Target, a thioredoxin-dependent peroxiredoxin from Agaricomycetes: MTFQSLIGKPAPSITLPNYDGQTFTFTPGGTGLPAAIFFYPHAGTYGCTREACQFRDAIAEKHTFKPGRVQIIGISTDSVKKQQAFVEKEKLTYPVLSDVDKVAVTAYGVGKGLMGLATVARVTFIIDKKGILRDALDATVNYGAHSKFVSKWLDKLDEEDKAAAPATT

Starting nanobody (VHH): QLQLVESGGGLVQAGGSMRLSCAASGSIIDYAMGWHRQAPGKQRELVAAIFFDDTNYDDSVKGRFTISRDNTKNTVYLQMNSLKVEDTAVYYCARLIDEKNKKFYWGQGTQVTVSS

The site comprised three target segments: H42, T45 and Y46, which offered hydrogen-bonding groups; a nonpolar loop bearing L114, M115 and L117; and T140, V141 and Y143. The binder's CDR2 reached all three, while CDR3 met M115, T140 and V141. Numbering is sequential along each chain and follows no antibody scheme. All structures were computed, and every statement about binding is a prediction from a modeled interface score, not a measurement. Each variant was compared with the reference, the best design up to that point.

The variant N56V/L96F/E99T was expected to be a much weaker binder than the starting design. Originally, CDR2 N56 lay against target L117 and A118, while CDR3 L96 met target M115 and E99 met target T140 and V141. The variant could not be placed reliably, so contacts did not explain the loss.

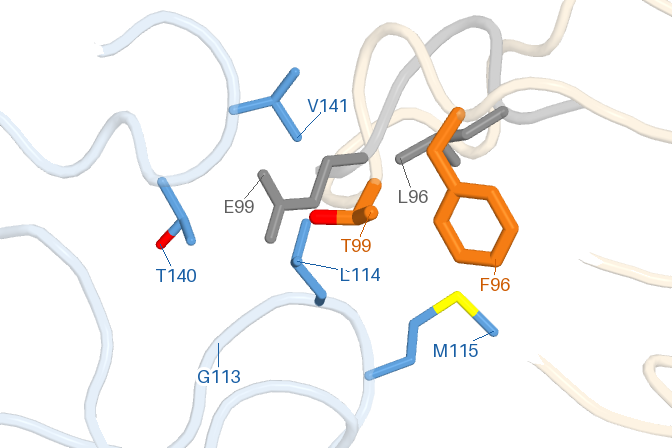
E99T and L96F near target M115, T140 and V141, with old side chains gray, new ones orange and target residues blue. In every panel, a dashed line is a polar contact in that particular model; the discussion ignores those that don't recur across predictions.

A32I/F51K/N56G was inferior by the score. CDR1 A32 had only grazed the target, whereas CDR2 F51 had rested on target V141 and Y143. A lysine charge may have suited that nonpolar patch poorly, but no dependable pose emerged to support this.

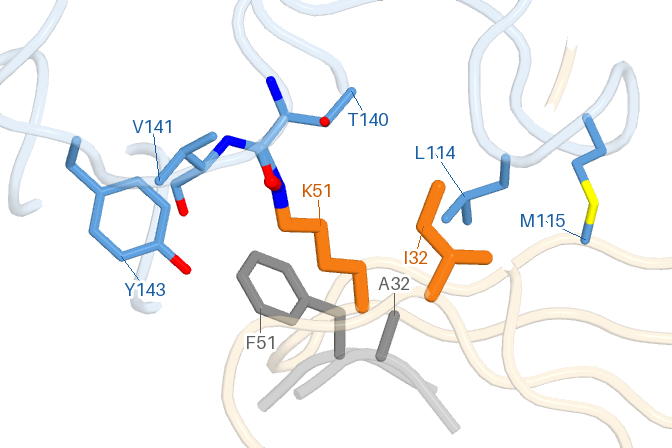
F51K and A32I beside target L114, V141 and Y143.

F52H/D54N/E99R gave a far weaker predicted binder, with no trustworthy pose. It altered CDR2 F52, which had leaned on target Y46, and D54, which had hydrogen-bonded to target H42, and it reversed a CDR3 charge. These effects could not be separated.

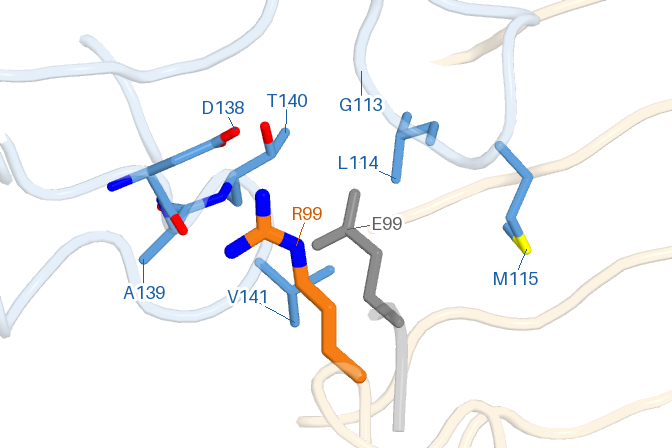
E99R, overlaid on the earlier design's pose, near target M115, D138, T140 and V141.

N56G alone was superior by the score and became the reference. Glycine gave up the asparagine's packing against target L117 and A118, while binder A49 gained contact with target L114. Removing the side chain may have let CDR2 settle more comfortably against this nonpolar loop.

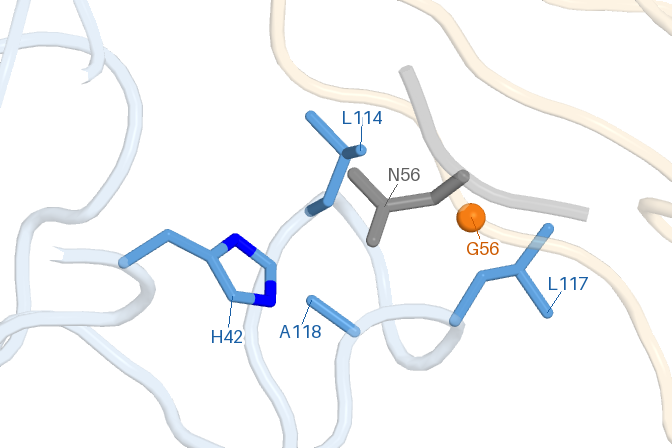
N56G with target L114, L117 and A118.

Y57D/E99D was expected to bind more weakly. In the reference, CDR2 Y57 only brushed target L117, but E99 hydrogen-bonded to the backbone of target T140 and V141. The shorter aspartate might not have reached as far, although the variant's placement was too uncertain to tell.

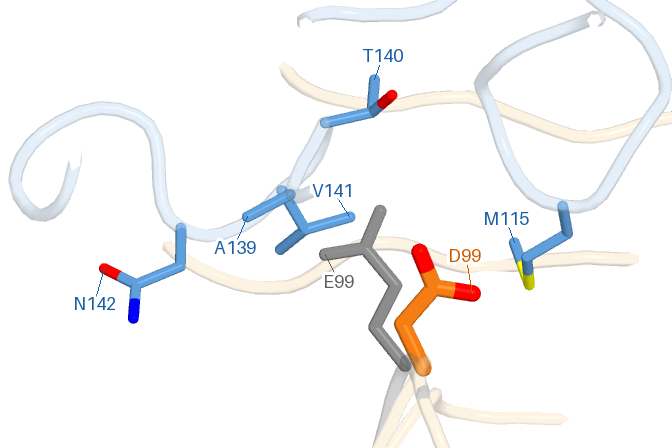
E99D, superimposed on the earlier design's pose, beside target A139, T140 and V141.

A32I/F52W yielded a stronger predicted binder, and both substitutions were carried forward. Binder I32 packed against target L114 and V141, which alanine had scarcely reached, and W52 kept the contact with target Y46. The larger nonpolar side chains plausibly filled the interface better, even though binder A49 lost its packing with target L114, and E99 lost target A139 and its bond to the T140 backbone.

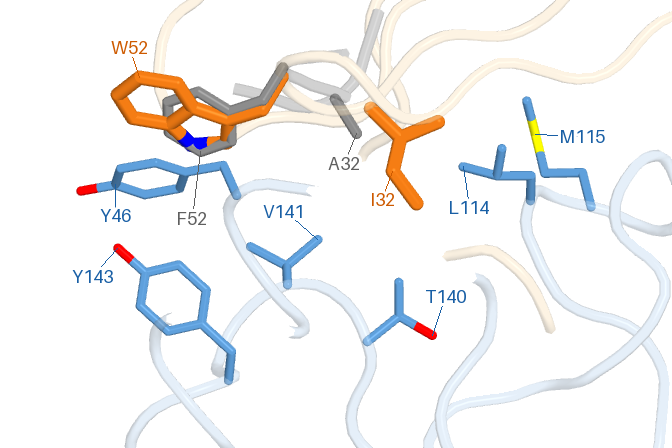
A32I and F52W among target Y46, L114, V141 and Y143.

By the score, F51Y/D54S/E99I was markedly inferior. Binder Y51 kept the ring's contacts and added a hydrogen bond to the target V141 backbone, and I99 lay on target M115 as E99 now did. S54, however, lost the bond to target H42 and the packing with H42 and T45, making it the likeliest cause, though not an isolated one.

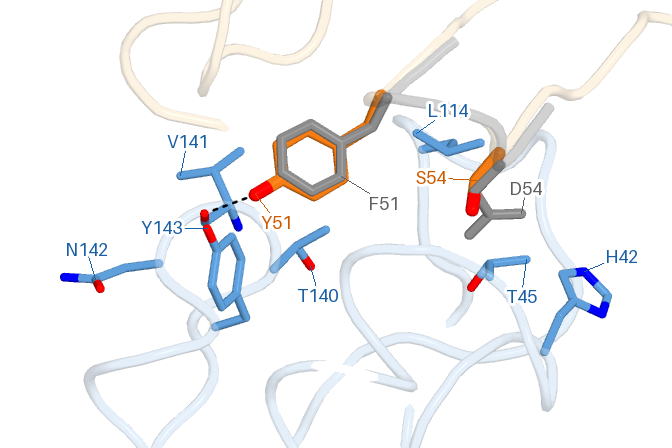
F51Y and D54S with target H42, T45, V141 and Y143.

D53L/D54F/E99N was expected to be a much weaker binder and had no reliable pose. The CDR2 aspartates had hydrogen-bonded to the target, D53 to the Y46 backbone and D54 to H42. Leucine and phenylalanine side chains cannot make such bonds, which may have contributed to the loss.

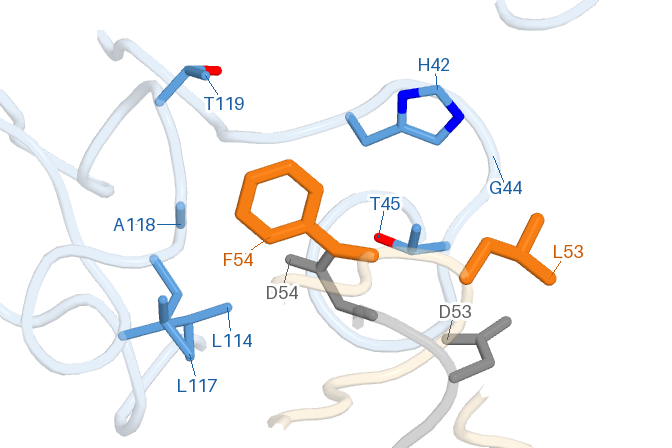
D53L and D54F near target H42, G44 and T45.

D54E/G56S scored as inferior to the reference. The longer E54 exchanged the bond to target H42 for one to T45 and a salt bridge with target R122, while S56 bonded to the target L117 backbone. New polar contacts thus brought no net benefit, perhaps because the H42 bond or the room left by glycine mattered more.

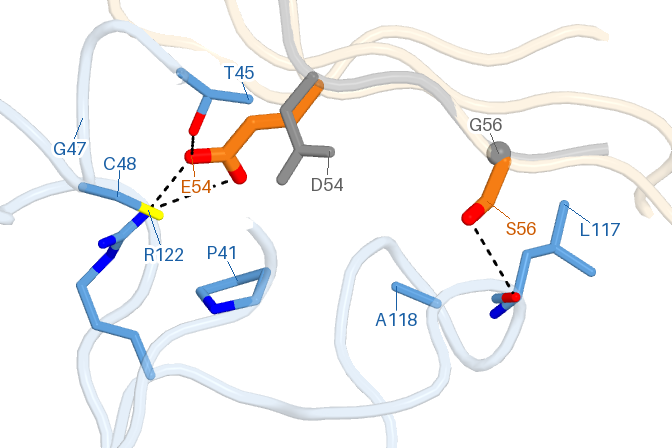
D54E and G56S with target T45, L117, A118 and R122.

F51L left predicted binding about unchanged and was not adopted. Leucine held target V141 but released Y143, while binder W52 gained target G47 and V141, and I32 gained target M115. These neighbors apparently compensated for the missing ring.

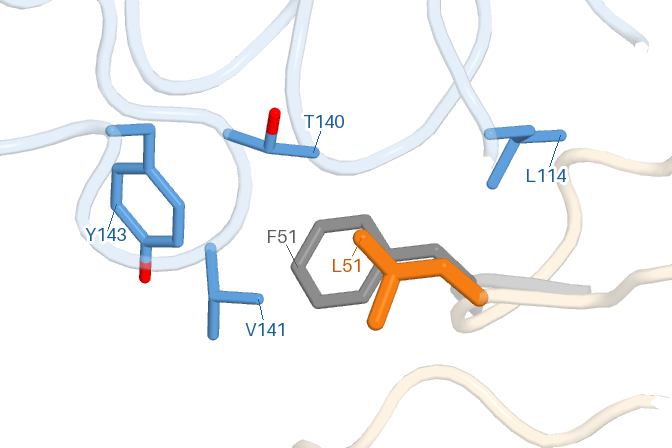
F51L beside target T140, V141 and Y143.

W52G was far inferior by the score. Glycine kept only a glancing contact with target Y46. Binder I29 picked up Y46, and I32 and F51 reached target T140, but these contacts seemingly could not replace the broad indole surface.

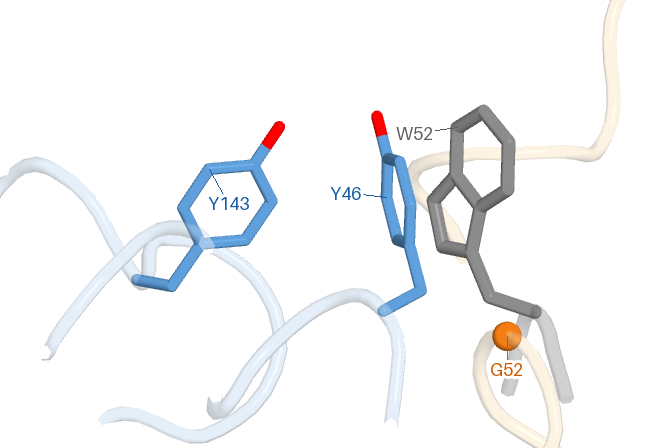
W52G with target Y46 and Y143.

For A49F/W52V/E99I, much weaker binding was predicted. CDR2 A49 had sat just short of target L114, M115 and L117, where phenylalanine might have caused crowding, and valine removed the ring that met target Y46. Without a credible pose, both explanations remained tentative.

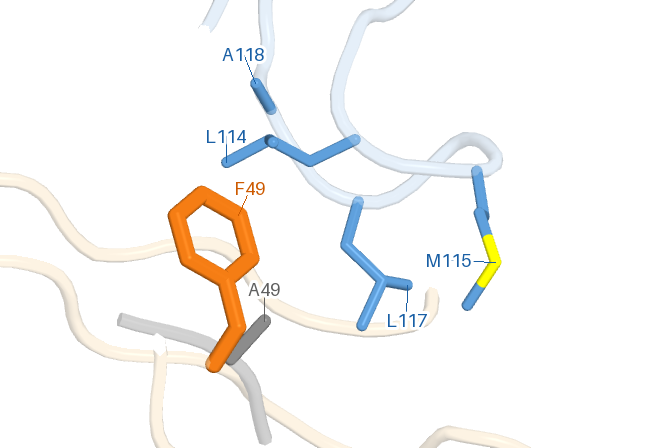
A49F facing target L114, M115 and L117.

F51L/T55V/F104W was expected to be a stronger binder and became the reference. Binder L51 again kept only target V141, while W52 extended from target Y46 to G47, V141 and Y143. CDR2 V55 remained peripheral, and CDR3 W104 offered a larger ring to target M115. Because F51L alone had been neutral, the gain probably required at least one of the other substitutions.

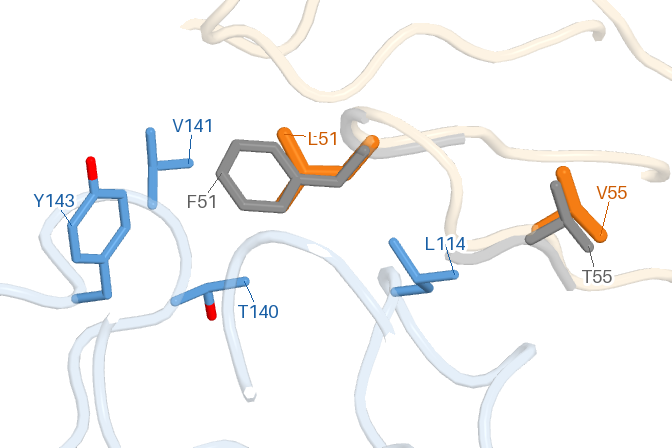
F51L and T55V near target L114, V141 and Y143.

W52V/Y57M was inferior by the score. Binder V52 retained target Y46 but lost G47, V141 and Y143, and D54 no longer packed against target H42. M57, like the tyrosine before it, hardly reached target L117, so the smaller side chain at position 52 was the more plausible cause.

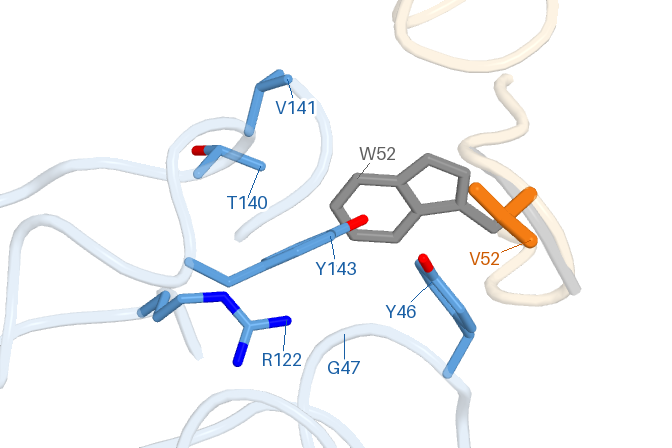
W52V among target Y46, G47, V141 and Y143.

D58F/L96V/K103E was superior by the score, and all three substitutions were kept. Binder V96 stayed on target M115, CDR2 F58 only skimmed target L117, and CDR3 position 103 made no stable target contact before or after. Elsewhere, I32 gained target M115 and E99 gained target T140. The substituted residues' own contacts did not explain the improvement.

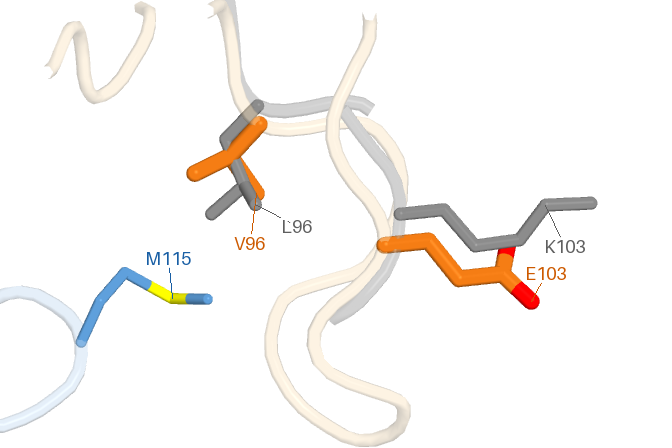
L96V and K103E with target M115.

On this reference, W52G was expected to be a far weaker binder. Glycine held none of the tryptophan's contacts with target Y46, G47, V141 and Y143. Binder D54 also lost its packing with target H42, and E99 with target T140, suggesting that the indole helped seat the wider interface.

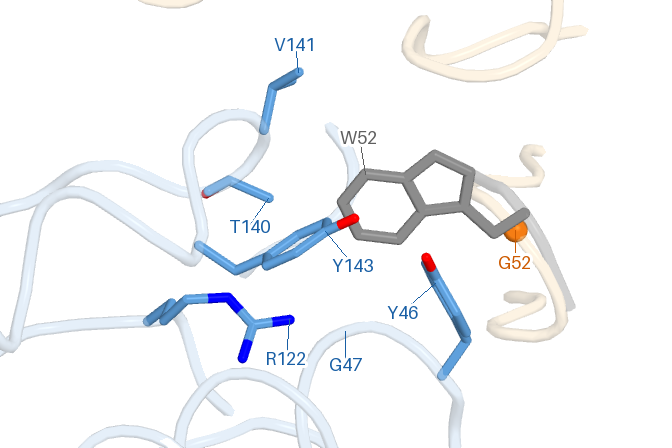
W52G amid target Y46, G47, V141 and Y143.

The best design overall carried A32I/F51L/F52W/T55V/N56G/D58F/L96V/K103E/F104W. Its interface was modeled with confidence, and it was expected to be a much stronger binder than the starting nanobody.

Final sequence: QLQLVESGGGLVQAGGSMRLSCAASGSIIDYIMGWHRQAPGKQRELVAAILWDDVGYFDSVKGRFTISRDNTKNTVYLQMNSLKVEDTAVYYCARVIDEKNKEWYWGQGTQVTVSS

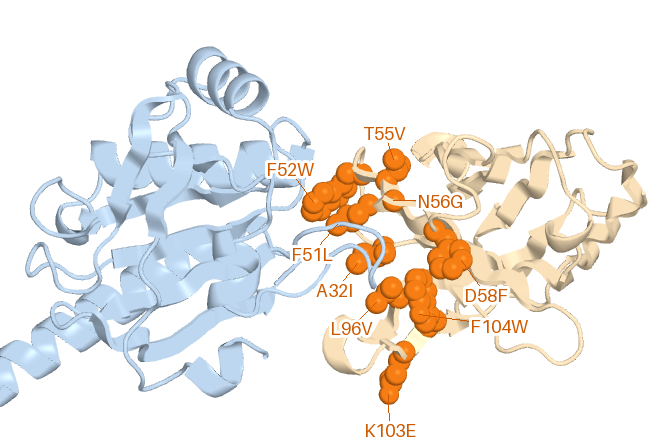
The whole final complex, with the target pale blue, the binder pale orange and side chains that differ from the start as orange spheres.

Taken together, the predictions favored an interface centered on CDR2. A large aromatic at binder position 52 had the clearest support, with tryptophan spanning target Y46, G47, V141 and Y143, while leucine sufficed at position 51 to cover target V141. Aspartates at 53 and 54 supplied hydrogen bonds to the target Y46 backbone and H42, and glycine was preferred at 56, beside the nonpolar loop. Target M115 was surrounded by the binder's hydrophobic I32, framework L46, V96 and W104, along with K102 and E99, the latter also hydrogen-bonding to target T140.

The predictions most directly disfavored shrinking W52. Every variant that replaced binder D53, D54 or E99, or placed lysine at 51 or phenylalanine at 49, was also inferior, although those substitutions were tested only in combination with others.